# Mutating a minibinder against a CesT family chaperone

Our target was a CesT family chaperone from Pseudomonadota, a type of protein that escorts effectors to the type III secretion system.

Target sequence: MSEPFAALIAEMARFVGLEPAVSLGSPVEFKVDGVALTLAYDDRSTGDDLLIHASLGTVPEAKEVEVYRVLLEANLFWSATADATIGVNSDTREAILAYRLPLAGMDGEMLAKICAHFLEVAGGWREFLTKVAETGDEPVTPPQFDAGMIRA

The site was a largely hydrophobic surface formed by helices and strands, bordered by acidic side chains and the target's C-terminal tail. We began with a helical minibinder of 67 residues.

Starting binder: QKILSFLEVAEDEAIGVIYLVLFLLRIAKSHNSEKAKEKAREVAEEFSKTADEYYKEILKKIFERFQ

The binder's first helix lay along this site, with F23 against target V32, L37 and L119, while its N-terminus reached toward target A82. Every structure and outcome here was computed, and no affinity was measured. Each mutant was built on the running best and compared with it, and mutated positions always belong to the binder.

## F6P

We started at F6, which nestled among target A82, A84, Y99, I114, H117 and F118, and replaced it with proline. Predicted affinity held steady, so the starting design stayed. Proline kept those partners except A84, suggesting that an aromatic ring was unnecessary here.

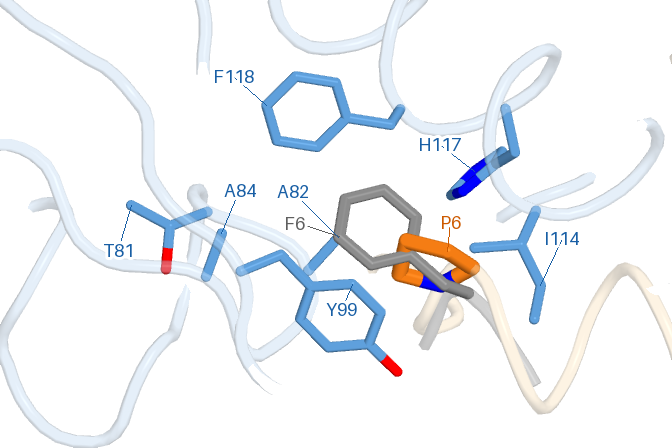
F6P near target A82, Y99, I114 and F118, with the old side chain gray, the new one orange and target residues blue. The close-ups each come from a single predicted structure, whose polar contacts are dashed; only those that persist from model to model count as bonds in the text.

## H31F

H31 rested on target L18 and hydrogen-bonded to the backbone of target K31. With H31F, the predicted effect was neutral. Phenylalanine packed against both residues, perhaps making up for the lost bond.

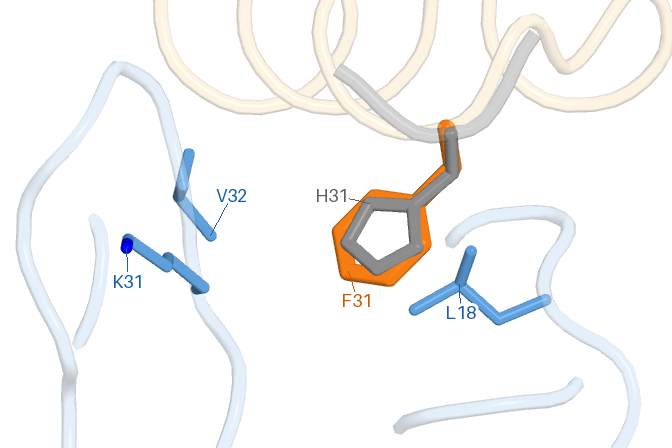
H31F beside target L18, K31 and V32.

## S5R and E11F

S5 only grazed target A82, D83 and H117, and E11 grazed target M110. Together, S5R and E11F left predicted binding about the same. Arginine formed a salt bridge with target D83 and phenylalanine leaned on M110, but contacts at the binder's N-terminal tip disappeared, possibly offsetting the gains.

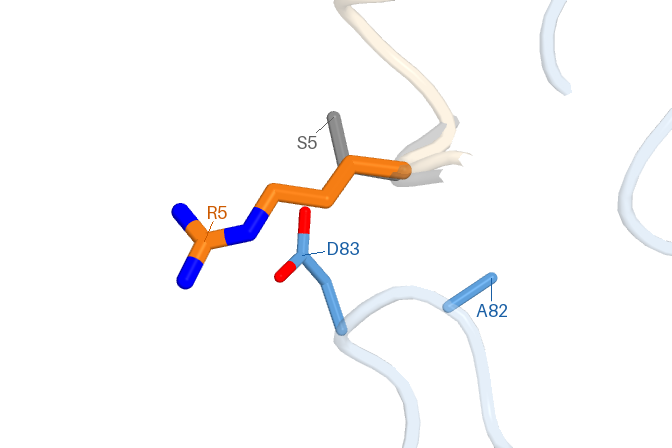
S5R with target A82 and D83.

## F6M, H31D and K35N

This mutant combined F6M, in the pocket by target Y99, with H31D beside target L18 and K35N, where lysine lay against target G17. It was less likely to bind, by the model. Methionine retained most of the pocket, whereas D31 and N35 hardly reached the target. Those shorter side chains may have been responsible, though neither was tested alone.

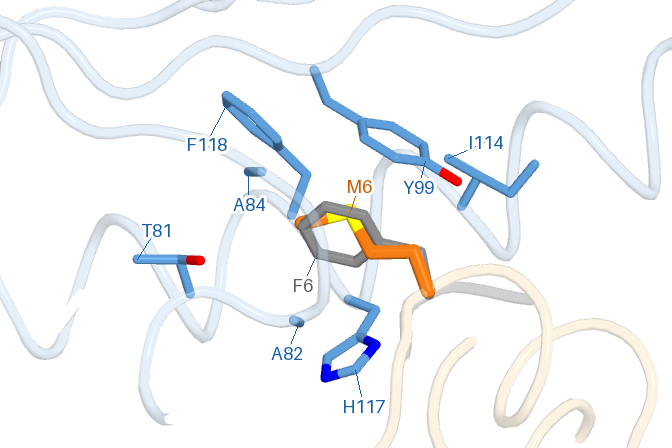
F6M among target A82, Y99, I114, H117 and F118.

## A10M and R26V

A10 touched target M110, and R26 made salt bridges with target D33 and E120. When A10M and R26V came together, predicted affinity fell sharply. Methionine added packing on target I114, and valine met target V32, but the salt bridges were gone. Removing a positive charge from between acidic residues seemed the likelier cause.

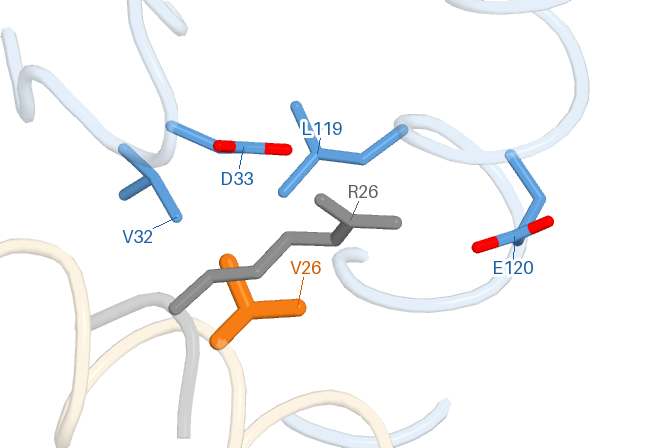
R26V near target V32, D33, L119 and E120.

## Q1H and I15V

Next came Q1H and I15V, at residues that lay against I150 and G148 in the target's tail. The pair was expected neither to help nor to hurt. Histidine found no stable partner and valine only brushed G148, so the original contacts probably contributed little.

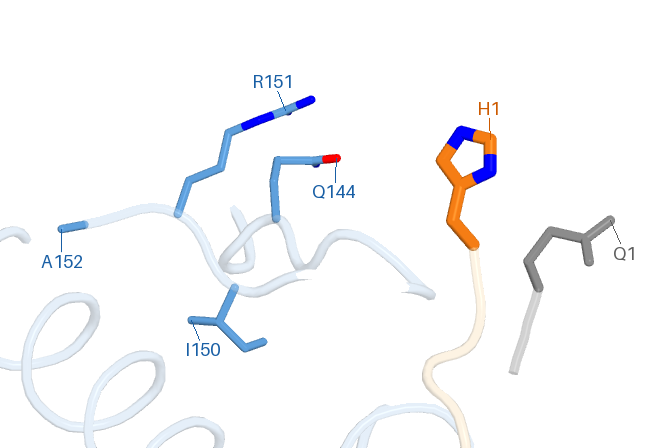
Q1H near target I150, R151 and A152.

## A10V

A10V enlarged the alanine next to target M110. Predicted affinity hardly moved. Valine also reached target I114, so there seemed to be room for a larger side chain, but little reward.

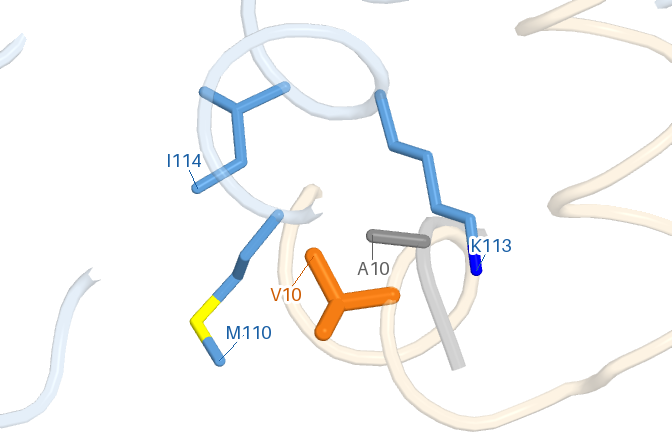
A10V beside target M110, K113 and I114.

## K35R

K35R altered the second-helix lysine resting on target G17. The model found binding about as likely as before. Arginine kept that contact and added a salt bridge to target E19, but exposed charge pairs often gain little because water competes for them.

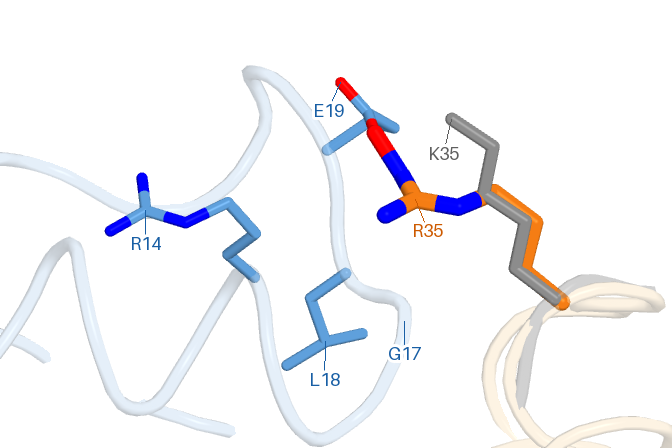
K35R with target R14, G17, L18 and E19.

## V9S

V9 packed against target H117, and V9S put a small polar residue there. This was predicted to improve binding, and the mutant became the running best. Serine stayed against H117 and hydrogen-bonded to it, which plausibly helped in this pose. Some contacts at the binder's N-terminus also loosened.

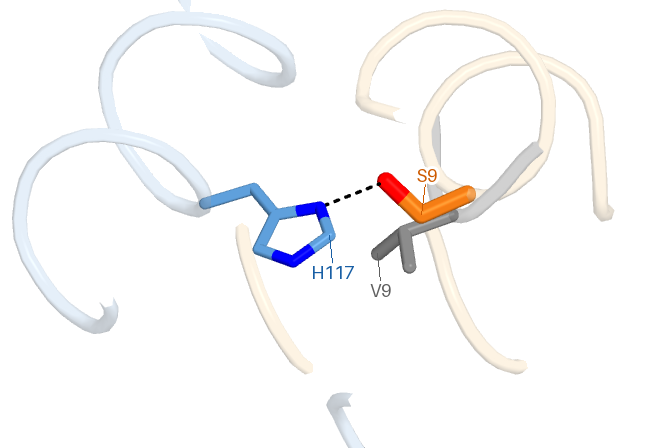
V9S next to target H117.

## I27E

I27 sat among target V16, L18 and V32, and I27E swapped it for glutamate. The predicted effect was strongly negative. The model could not place this binder reliably, leaving no new contacts to interpret. A charge was probably too costly to bury among those hydrophobic side chains.

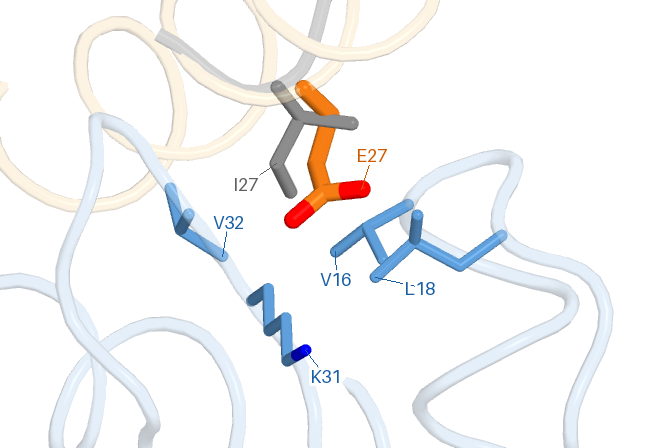
I27E overlaid on the earlier design's pose, with target V16, L18, K31 and V32.

## S9L

S9L revisited the serine hydrogen-bonded to target H117. The mutation was expected to hurt, so serine stayed. Leucine still packed on H117 but, like valine, offered no hydrogen bond, which may explain why both fared worse than serine.

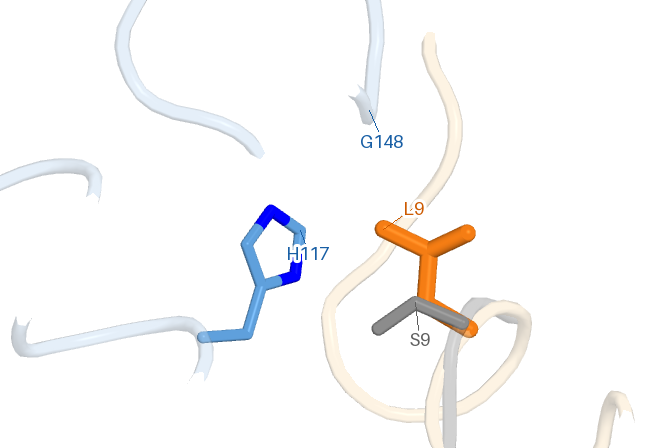
S9L with target H117 and G148.

## F6Y, L20Y and R26Q

Here F6Y changed the residue in the pocket by target Y99, L20Y a leucine touching target F15 and K113, and R26Q the partner of target D33 and E120. Predicted affinity dropped steeply. The binder shifted, Y6 kept only target H117, and Y20 traded target F15 for A112. Glutamine touched D33 without any salt bridge, again casting suspicion on position 26 without isolating it.

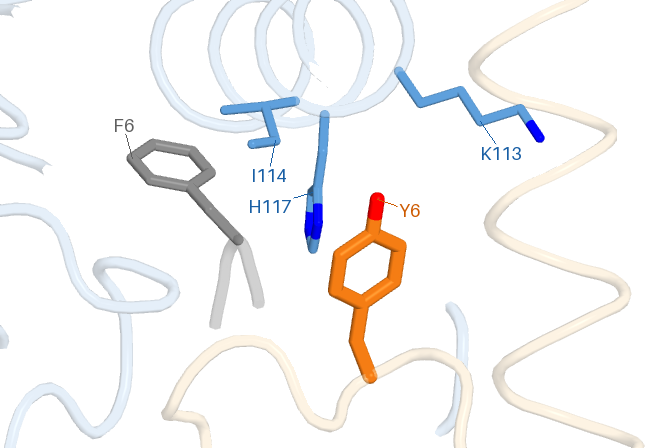
F6Y with target K113, I114 and H117, the old binder overlaid on the new pose.

## K2T, F6Y and A10W

F6Y, at the same pocket, now came with K2T and A10W. K2 had been skimming target I150 and R151, and A10 touched target K113. The predicted effect was negligible. In a shifted pose, T2 met target D83, Y6 left the pocket, W10 had no lasting contact and S9 lost its hydrogen bond. The N-terminal contacts thus looked dispensable, and F6Y alone seemed unlikely to explain the previous drop.

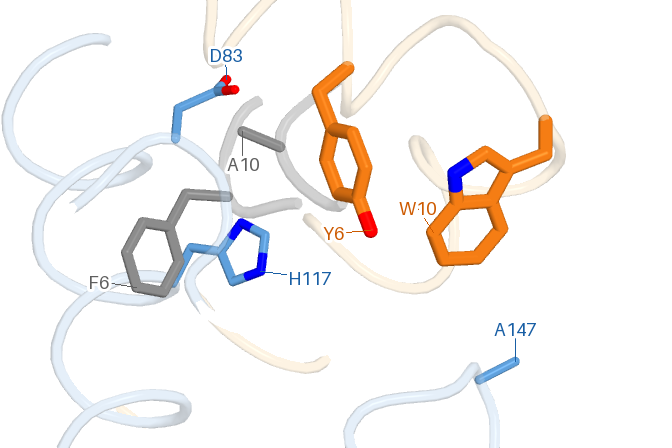
F6Y and A10W with target D83, H117 and A147, the old binder overlaid on the new pose.

## L4Y and S9K

L4 was only loosely near target A82, H117 and I150, while S9 bonded to H117. With L4Y and S9K, predicted binding stayed level. The pose moved, tyrosine found target M110, and lysine had no steady partner. Serine's advantage apparently depended on the pose and the surrounding sequence.

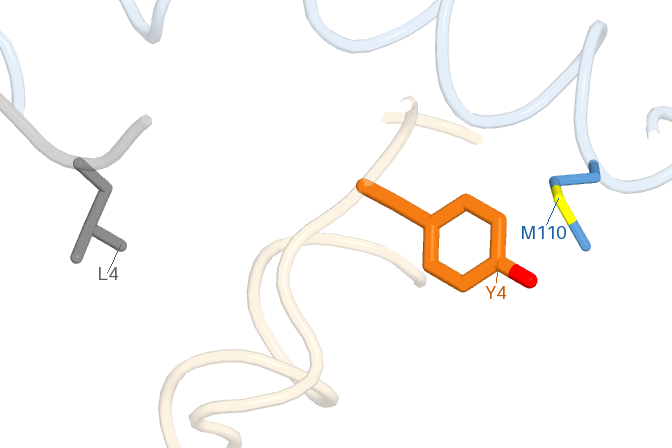
L4Y beside target M110, the old binder overlaid on the new pose.

## R26P and H31Y

R26P replaced the arginine bridging target D33 and E120, and H31Y the histidine against target L18 and K31. The combination was predicted to impair binding. Tyrosine preserved histidine's contacts. Proline touched target V32 and D33 without salt bridges, and binder I27 lost target V16 and V32. Lost charge and a distorted helix were plausible causes, even though binder R65 now paired with D33.

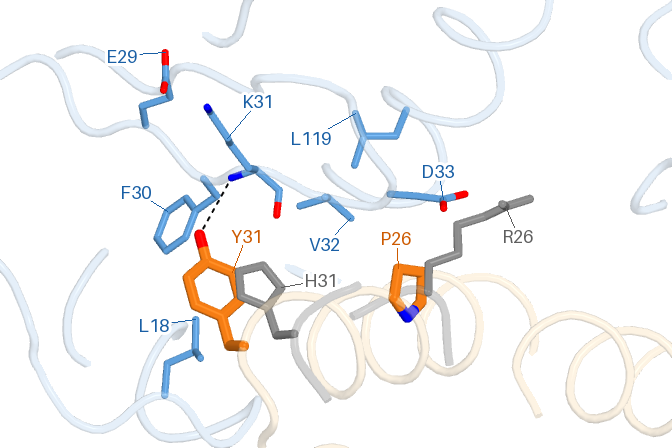
R26P and H31Y near target L18, K31, V32 and D33.

## K2V, L20F and L22K

This mutant carried K2V, L20F and L22K. K2 grazed the target's tail, L20 packed on target F15 and K113, and L22 scarcely reached target E120. Predicted affinity was essentially unchanged. Valine remained peripheral, phenylalanine kept leucine's partners, and lysine gained a salt bridge to E120 and a hydrogen bond to the backbone of target R151. The contacts did not explain why this brought no gain.

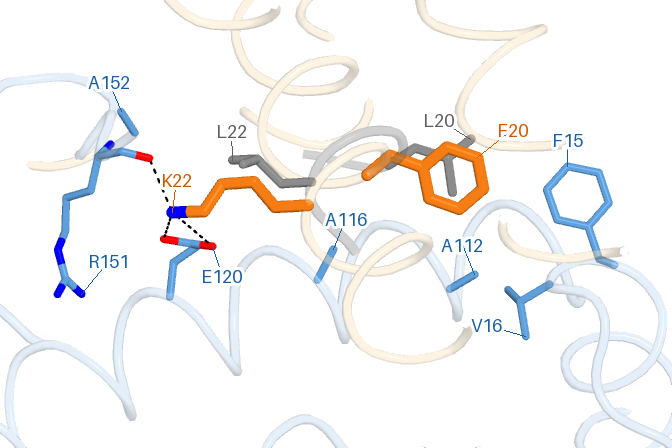
L20F and L22K with target F15, A112, E120 and R151.

## F6P and K39R

F6P returned to the pocket by target Y99, this time with K39R, at a lysine resting on target F15. Predicted affinity rose, and both mutations entered the running best. The pose shifted, P6 had no stable contact, and S9 left target H117. Arginine kept its packing and hydrogen-bonded to the backbone of F15. That bond may have helped, but F6P had been neutral only in the earlier V9 background, so the credit could not be divided.

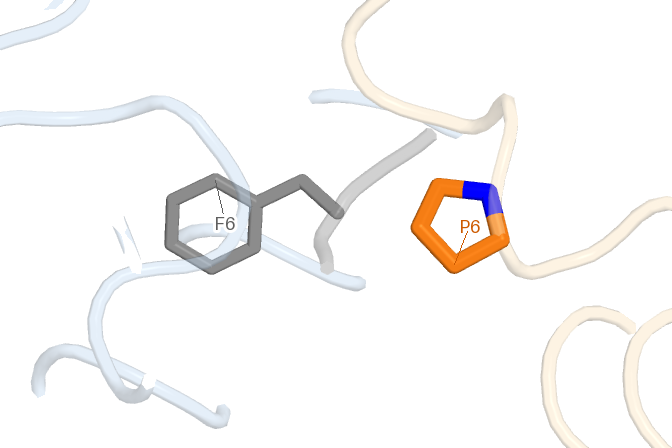
F6P, with the old binder overlaid on the new pose.

## K2R, E11N and S30D

K2R changed a lysine now grazing target D83, E11N a glutamate with no steady partner, and S30D a serine hydrogen-bonded to the backbone of target D33. The predicted effect was positive, and all three were kept. The pose shifted again, with R2 and N11 making no lasting contact and D30 preserving the backbone bond. These contacts offered no clear explanation for the gain.

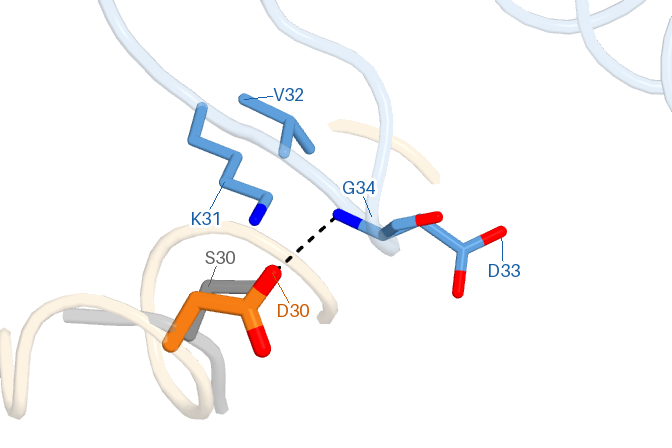
S30D beside target K31, V32, D33 and G34.

## What this target wants

That last mutant was the best overall, carrying K2R, F6P, V9S, E11N, S30D and K39R. It had a confidently modelled interface and was predicted to bind far better than the starting design.

Final binder: QRILSPLESANDEAIGVIYLVLFLLRIAKDHNSEKAKERAREVAEEFSKTADEYYKEILKKIFERFQ

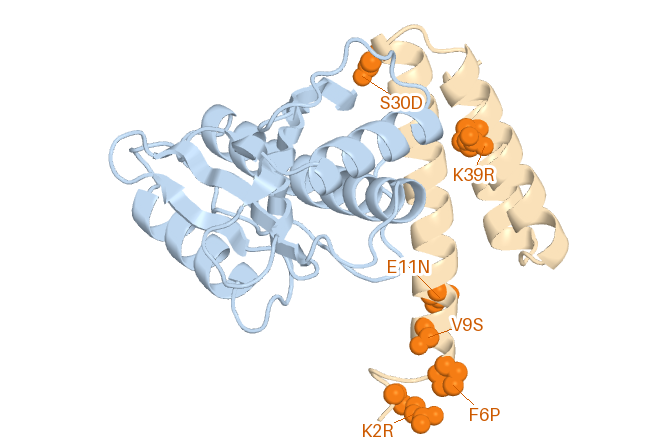
The final complex, with the target pale blue, the binder pale orange and side chains that differ from the start as orange spheres.

The predictions favored a hydrophobic face on the binder's first helix. Y19 covered target A116, H117 and E120, L20 met target F15, F23 sat against target V32, L37 and L119, and L24 and I27 shared target V16. Of these, only positions 20 and 27 were varied. Phenylalanine appeared acceptable at 20, while glutamate at 27 gave the clearest warning against burying charge.

Beside that face, the model favored arginine at 26, between target D33 and E120. Every mutant lacking it was predicted to bind less well, although each carried other mutations. At the rim, binder D30, H31, S33 and R39 hydrogen-bonded to the target's backbone. Position 31 also accepted phenylalanine, but shortening 31 and 35 together looked unfavorable.

Binder I18, I58 and R65 held the target's tail, while the binder's N-terminal segment ended with no steady contact. The predictions therefore favored protecting the hydrophobic face and its neighboring arginine over adding bulk or salt bridges at the edges.